Researcher: The target is thioredoxin domain-containing protein 17 from Opisthorchis felineus: MRERKERFADSVEQVEQYTKDALNCQLRVYAFFIGTTDPITGDSWCPDCRTAEPIVEEATKKMSEKDLFIMCEVGDRDHWKTPTNPFRTHPVFKLTEIPTLLSFCLNSGEIGVKSRLLGDGCKDSAQVGTFFSEG

The starting design is a 94-residue minibinder: QNHYSERDRKLIEILELAGDTFRRQIRRLKSELAELESSDSDNEKEKKKVRDEIERRKRKFMYQIQQFKRKISKDNKEAQELIRKYKEMIEAVQ

Structure prediction before any mutation:
């Protein structure tokens, strides 16, 4: 069975680099943005992210070696609530909430967002399934 | 001399907390799976959910190890041994 490629990130620069490299290799690229994992509980501090994580992970089982899946932590609760969090202010990601799924494309060699699935959509297995099917 | 910065010591403590959490979660999940496997009931859906959760916990802990590796001082031998130990722990979970 062929498996998708997977990367972990906790900075906008990592997501940019992984995404650009993969798109240049003609992979489909998806990133899942969540609140940072609490080491005591083993889960994100964000309740909606905790609900979405197993749903998204189940959906990624249908991906192939032509896909890159990026799991990205955007910060602890205080850092995420700060309006200047780099994921909120980034000119391409422009995150407004977590959890969020993005898919990416290249526009003249630069990264662009192809699709967004926001918040409650990430907790809906049908919407998540559709999101990964549409690439 | 293995002399570590205060930052490195805090990072190690955090990873050790994550390691303790991982061990407790895996122990609980393996116990749940063993109960389901010993039952005469048709519970394949429940067993799949538990197996999926075990794999998810392995993946999350590996991610925490990778973040630790990126942040820890590169010449910290204690940290490198801890990374090796925890990767082996994940690989041993069936």
């Amino acid at each position: 069975m062929r498996e998708r490629k997977e990367r972990f990130a906790d900075s906008v620069e990592q997501v940019e680099q992984y995404t650009k490299d993969a798109l240049n290799c003609q992979l489909r690229v998806y990133a899942f943005f969540i609140g940072t994992t609490d080491p005591i509980t083993g889960d994100s501090w964000c309740p909606d992210c905790r609900t979405a994580e197993p749903i998204v992970e189940e959906a990624t089982k249908k991906m192939s070696e032509k896909d890159l899946f990026i799991m990205c932590e955007v910060g602890d609760r205080d850092h995420w609530k700060t309006p200047t969090n780099p994921f909120r202010t980034h000119p391409v990601f422009k995150l407004t909430e977590i959890p969020t799924l993005l898919s990416f494309c290249l526009n003249s060699g630069e990264i662009g967002v192809k699709s967004r699935l926001l918040g409650d959509g990430c907790k809906d297995s049908a919407q998540v399934g559709t999101f990964f099917s549409e690439g | 001399q293995n002399h570590y910065s205060e930052r490195d010591r805090k990072l190690i403590e955090i990873l050790e907390l994550a390691g303790d959490t991982f061990r407790r979660q895996i122990r609980r999940l393996k116990s749940e799976l063993a109960e389901l496997e010993s039952s005469d009931s048709d519970n394949e859906k429940e067993k799949k959910k538990v197996r999926d959760e075990i794999e998810r916990r392995k993946r999350k802990f590996m991610y925490q190890i990778q973040q630790f590796k990126r942040k820890i001082s590169k010449d910290n031998k204690e940290a490198q041994e801890l990374i090796r130990k925890y990767k082996e722990m994940i690989e041993a979970v069936q």

Where does it sit?

Modeller: Its first helix lies against the target's P39–T41 loop. Its second crosses a largely acidic surface, including the target's E6, D10, D43, E53 and E57, and passes over the target's F8. All structures and shifts in binding here come from calculation, not experiment. Changed residues are always the binder's, and the partners they touch are the target's.

Researcher: Take D52S/I83A. D52, in helix 2, pairs with target K61 but lies near E58, another acid. I83, in helix 3, has no lasting contact.

Modeller: That gives a predicted gain and becomes the parent, the design we build on. S52 hydrogen-bonds to K61, A83 stays off the interface, and binder K48 leaves target E58 and K61. Relief of like-charge repulsion may help, though neither change is tested alone.

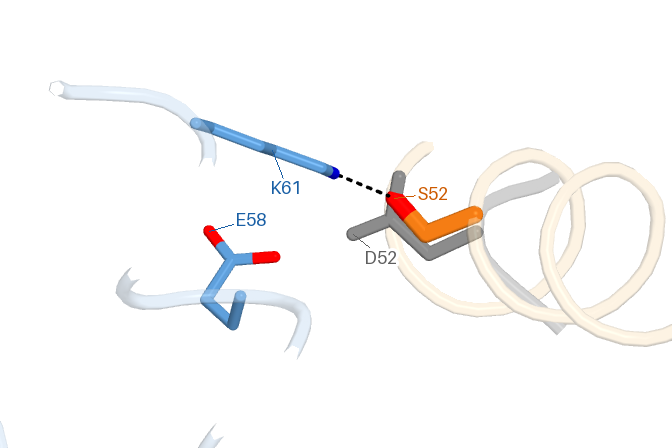
D52S near target E58 and K61, with the old side chain gray, the new one orange and target residues blue. Here and below, any dashes link polar atoms that lie close in one sampled model; a bond that most other predictions lack is treated as absent in the text.

Researcher: What about K60E/Y63F/Q66W in helix 2? K60 bonds to target T37 and pairs with E53, Y63 bonds to E6 and rests on F8 and M71, and Q66 grazes F8.

Modeller: Predicted binding is far weaker, and no reliable pose emerges. Possibly E60 repels the target's E53, while phenylalanine lacks the hydroxyl that could bond to E6.

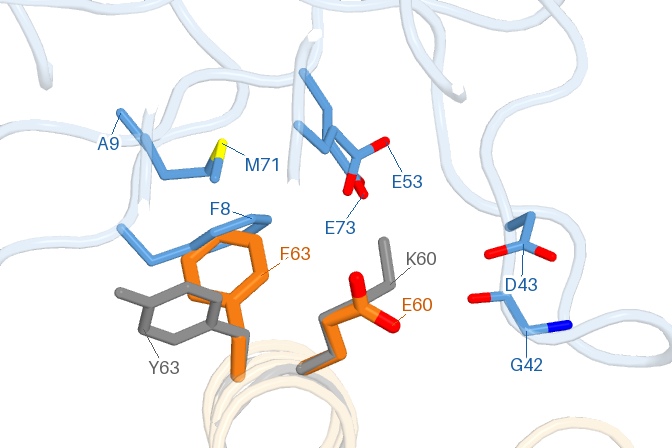
Y63F and K60E overlaid on the parent's pose, near target F8, E53 and M71.

Researcher: Consider Q25L/R59Y/K60D/R70T. Q25 bonds to the target's T41 backbone. R59 pairs with E6 and E57 near the positive R4, K60 with E53, and R70 with D10.

Modeller: The calculation strongly disfavors it and cannot place the binder with confidence. Stripping positive charge from a helix facing acids is the likely problem, but no single change can be blamed.

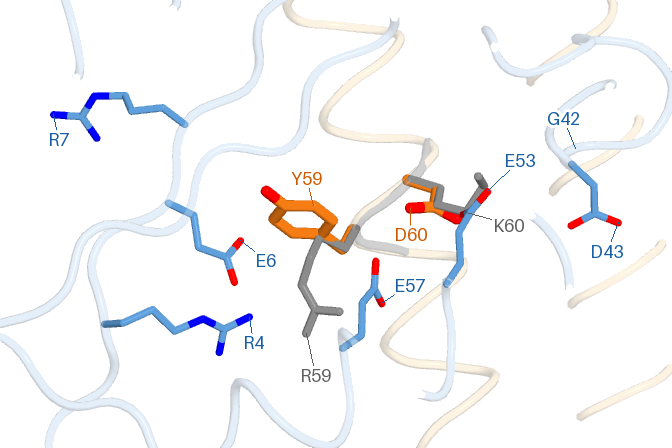
K60D and R59Y overlaid on the parent's pose, near target E6, E53 and E57.

Researcher: And R57K/R59L? R57 holds the target's G42 backbone and D43, and R59 bridges E6 and E57.

Modeller: A large predicted loss follows. K57 keeps D43 but drops the backbone bond, and L59 only brushes the acids. Arginine's broad, charged tip probably suits both places because it can serve several partners.

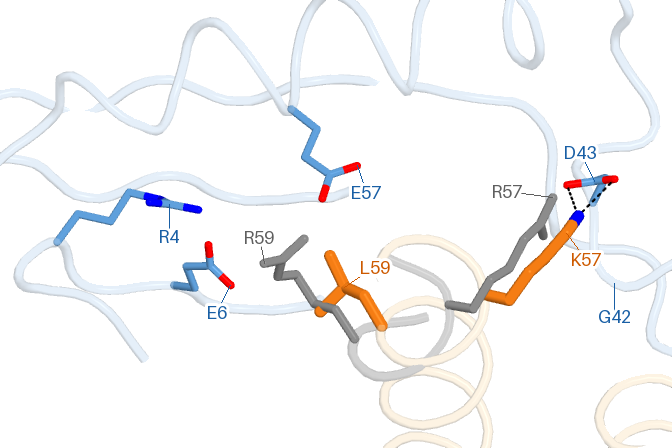
R57K and R59L with target E6, G42, D43 and E57.

Researcher: How does R24K/R59H/R70S fare? R24, in helix 1, bonds to the target's I40 backbone, R59 pairs with E6 and E57, and R70 with D10.

Modeller: It is predicted to destabilize the complex greatly. K24 and S70 hold nothing steadily, and H59 hardly reaches the acids. Histidine, short and mostly neutral, seems a poor substitute there.

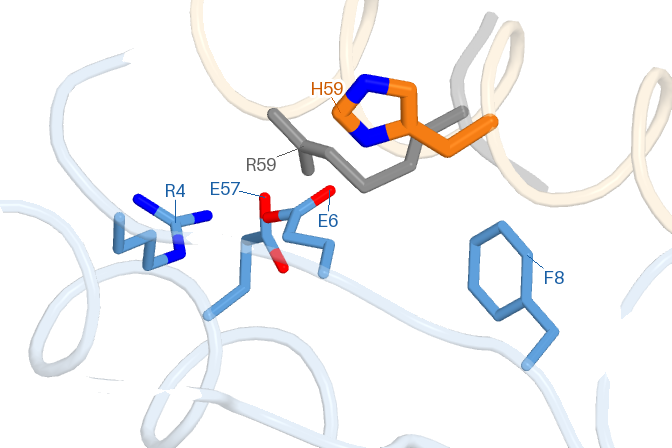
R59H among target R4, E6, F8 and E57.

Researcher: Take Q25L/R27A/Q66E/Q67N. Q25 bonds to the target's T41 backbone, R27 has no steady partner, Q66 grazes F8, and Q67 lies on F8 and bonds to D10.

Modeller: The calculation favors this variant, so it becomes the parent. L25 skims T41, A27 and E66 make no lasting contact, and N67 keeps only F8. Binder R56 now packs against target E53, and binder K60 bonds to the G42 backbone. Those may contribute, but the changed residues' own contacts don't explain the result.

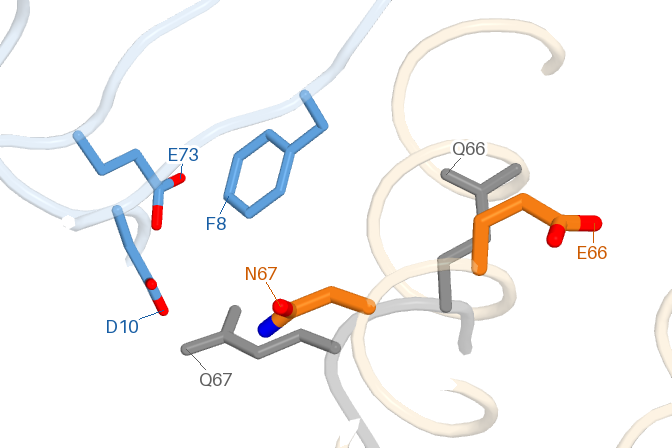
Q67N and Q66E with target F8, D10 and E73.

Researcher: What about R56K/R57I/Y63M? R56 pairs with target E53 and lies along P54 and E57. R57 holds G42 and D43, and Y63 touches E6, F8 and M71.

Modeller: Predicted binding is much weaker. K56 only skims the acids, I57 has no steady partner, and M63 retains just F8. The lost salt bridges and tyrosine contacts probably add up.

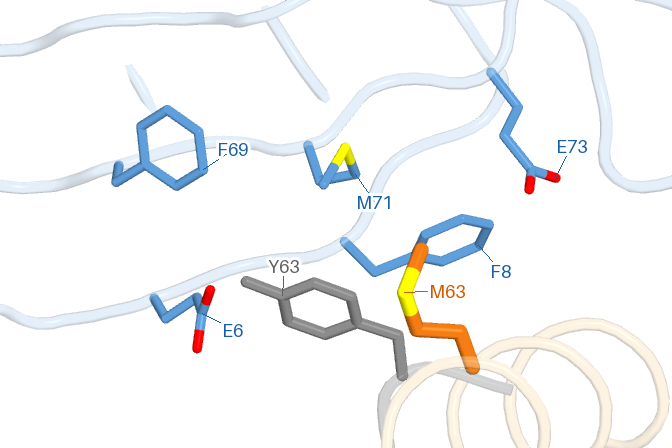
Y63M with target E6, F8 and M71.

Researcher: Consider L17F/E53K/N67F. L17 brushes target P39 and I40, the binder's own E53 grazes P54, and N67 rests on F8.

Modeller: The predicted loss is large, with no trustworthy pose. The new rings might crowd the interface, but there are no dependable contacts to confirm that.

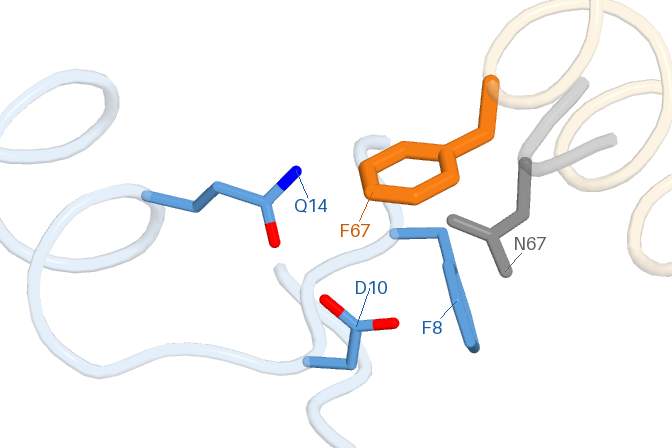
N67F with target F8, D10 and Q14.

Researcher: And A18I/T21R/L25T, all in helix 1? A18 and L25 lightly touch target P39 and T41, respectively. T21 bonds to the P39 and I40 backbone and nestles against I40 and T41.

Modeller: It is predicted to diminish binding sharply. I18 packs against P39, but T25 loses contact, and R21 keeps the I40 bond while shifting toward T41 and G42. Binder R24 also loses I40. Compact threonine probably fits this loop better than long arginine.

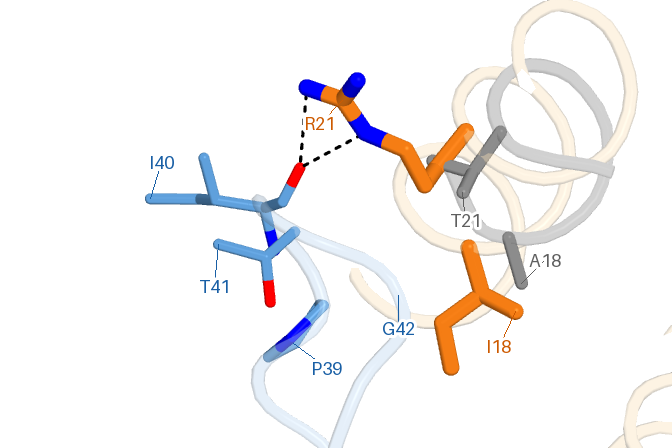
T21R and A18I against target P39, I40, T41 and G42.

Researcher: Take L17I/L25Q/K60V/K71E. L17 and L25 skim the target's P39–T41 loop, K60 engages T37, G42 and E53, and K71 pairs with D10.

Modeller: The calculation heavily disfavors it. I17 packs against P39 and I40, and Q25 regains the T41 bond. However, V60 loses its polar links and E71 puts an acid beside D10, which plausibly outweighs those additions.

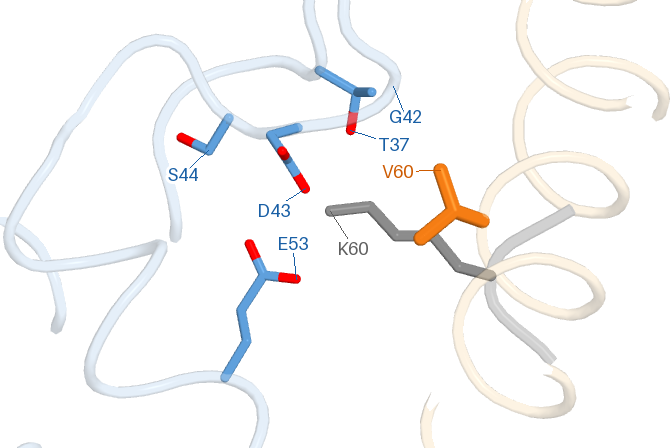
K60V with target T37, G42, D43 and E53.

Researcher: How about R24L/Q64D/N67D/R70V? R24 bonds to the target's I40 backbone, Q64 grazes T37 and P39, N67 lies on F8, and R70 pairs with D10.

Modeller: Predicted binding falls steeply, and the binder's placement is uncertain. Removing arginines while adding aspartates probably works against this acidic surface.

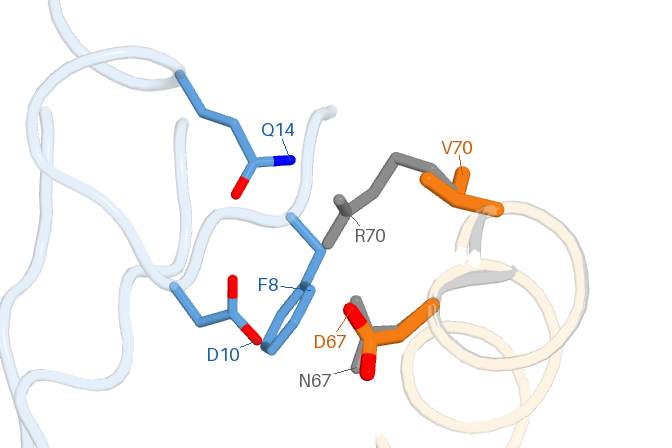
N67D and R70V overlaid on the parent's pose, near target F8, D10 and Q14.

Researcher: What of R24M/Q64N alone? Again, R24 holds the target's I40 backbone and Q64 brushes T37 and P39.

Modeller: This brings a large predicted loss. M24 has no steady contact, while N64 bonds to the P39 backbone. The pose shifts, and binder T21 loses its backbone bonds. R24 may help keep the loop aligned with T21, though N64 could also cause the shift.

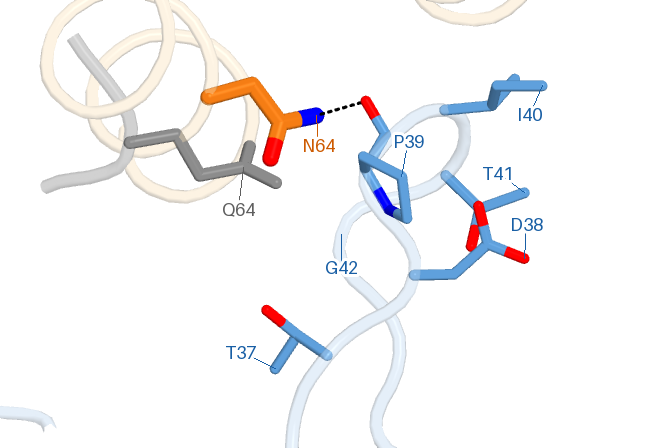
Q64N beside the target loop from T37 to G42.

Researcher: Consider T21L/Y63M. T21 bonds to the backbone of target P39 and I40, and Y63 bonds to E6 while covering F8 and M71.

Modeller: The pair is predicted to destabilize the complex severely. L21 lies against T41 and G42, and M63 against E6 and M71, without those hydrogen bonds. Binder I14 and R24 also release the loop. Hydrophobic packing apparently cannot replace what the hydroxyl-bearing residues provide.

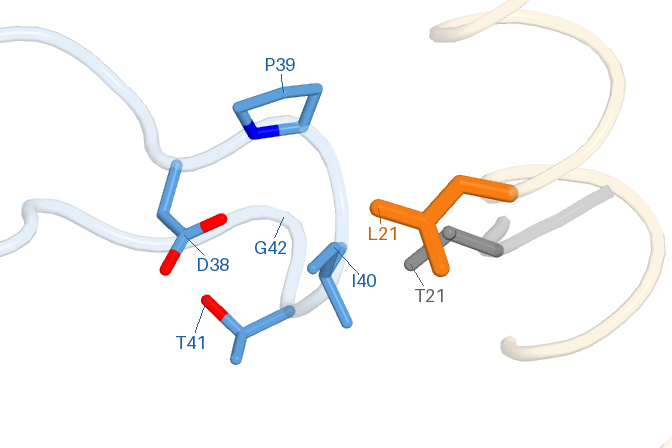
T21L beside target P39, I40, T41 and G42.

Researcher: And K60Q/R70I? K60 bonds to target T37 and G42 and pairs with E53, while R70 pairs with D10.

Modeller: Predicted binding is far weaker. Q60 keeps only the G42 backbone bond, and I70 just reaches Q14. A neutral hydrogen-bond donor seems insufficient at 60, although the loss of R70 may matter too.

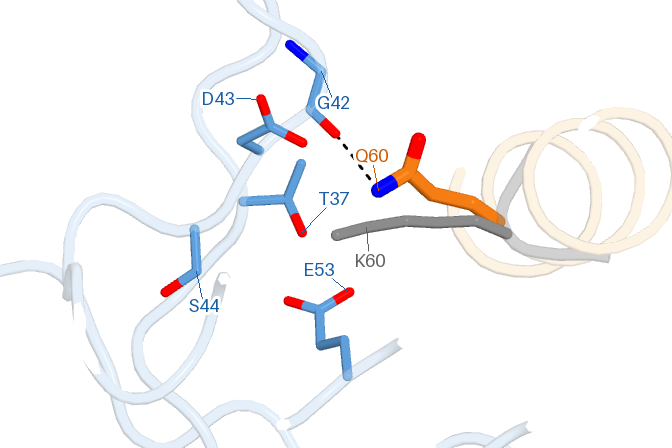
K60Q with target T37, G42, D43 and E53.

Researcher: Take L17I/A18E/N67K. L17 and A18 lightly touch target P39, L17 also brushes I40, and N67 rests on F8.

Modeller: It is predicted to boost binding and becomes the parent. I17 packs against P39 and I40, and E18 against P39. K67 keeps F8 and forms a salt bridge with E73, which suits lysine's nonpolar stem and charged tip. Binder Q64 also reaches E73 and binder R70 engages F8, though binder K60 loses its T37 and G42 bonds. Closer packing and the new charge pair may both contribute.

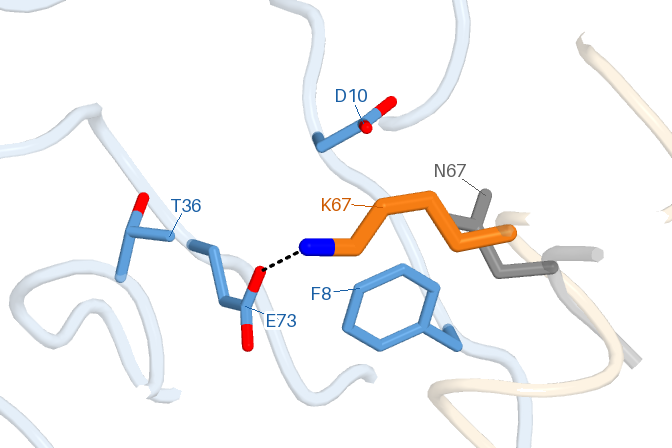
N67K with target F8, D10, T36 and E73.

Researcher: What about T21Y/R56K/Y63E/E66F? T21 grips the target's loop, R56 pairs with E53, Y63 contacts E6, F8 and M71, and E66 grazes F8 and Y18.

Modeller: The calculation strongly disfavors it and finds no convincing pose. Y21 may be too bulky, and E63 would replace a ring with an acid beside target E6.

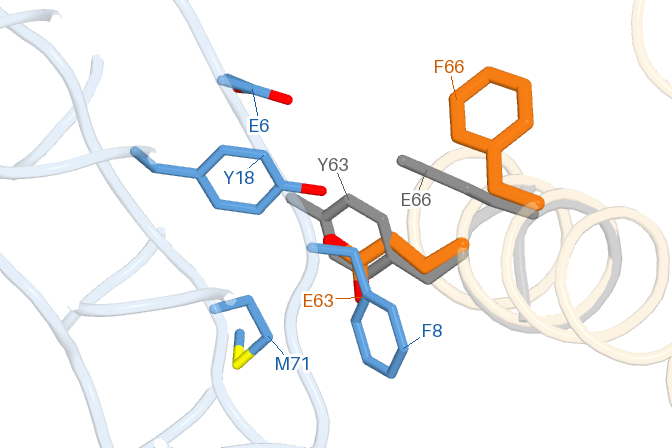
Y63E and E66F overlaid on the parent's pose, near target E6, F8, Y18 and M71.

Researcher: And R56S/E66K? R56 pairs with target E53 and lies along P54 and E57, while E66 skims F8 and Y18.

Modeller: There is a predicted loss. The binder adopts a different pose, with S56 bonding to target D10 and K66 reaching T37, D43 and E53. Losing R56 may free the helix, or K66 may draw it elsewhere.

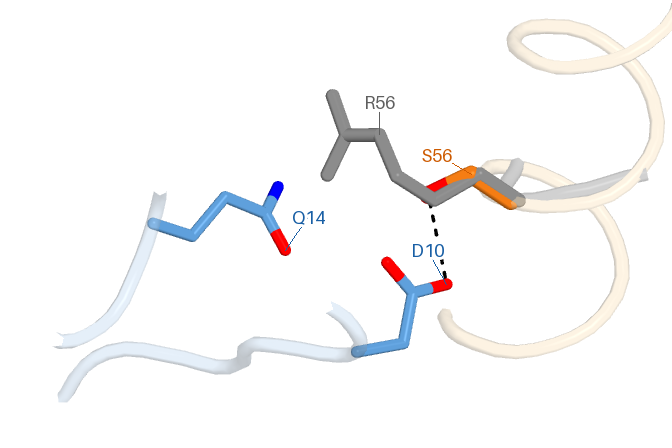
R56S near target D10 and Q14, with the parent overlaid on the new pose.

Researcher: Which design comes out best?

Modeller: The one carrying L17I/A18E/Q25L/R27A/D52S/Q66E/Q67K/I83A. Its predicted binding is far stronger than the starting design's, and its interface is modelled with confidence.

Its sequence is: QNHYSERDRKLIEILEIEGDTFRRLIARLKSELAELESSDSDNEKEKKKVRSEIERRKRKFMYQIEKFKRKISKDNKEAQELARKYKEMIEAVQ

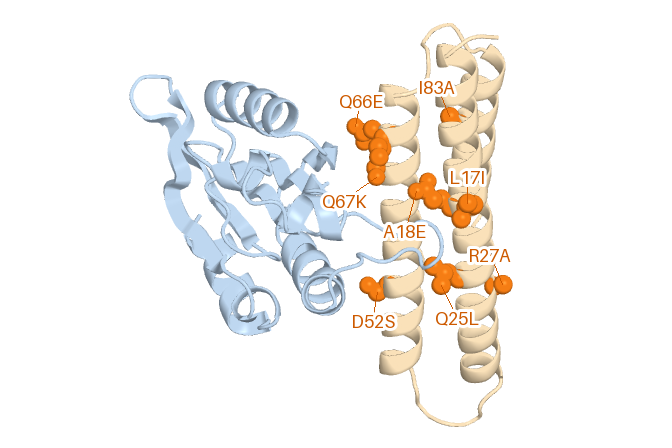
The whole final complex, with the target pale blue, the binder pale orange and side chains that differ from the start as orange spheres.

Researcher: What does this target want from a binder?

Modeller: On helix 1, the predictions favor packing against the target's P39 and I40 from binder positions 14, 17 and 18. They also favor a compact hydroxyl-bearing residue at 21 and arginine at 24 to bond to that loop's backbone.

On helix 2, they favor long positive side chains: binder R56 and K60 for target E53, R57 for D43, R59 for E6 and E57, K67 for E73, and K71 for D10. Binder Y63 supplies a ring for target F8 and M71 and a hydroxyl for E6, R70 engages F8 and Y18, and a small neutral polar residue at 52 suits target K61.

They disfavor variants that enlarge 21, replace Y63, exchange those arginines even for lysine, or put acids at 60 or 71. Because the changes come in groups, these patterns are better supported than any single residue's role.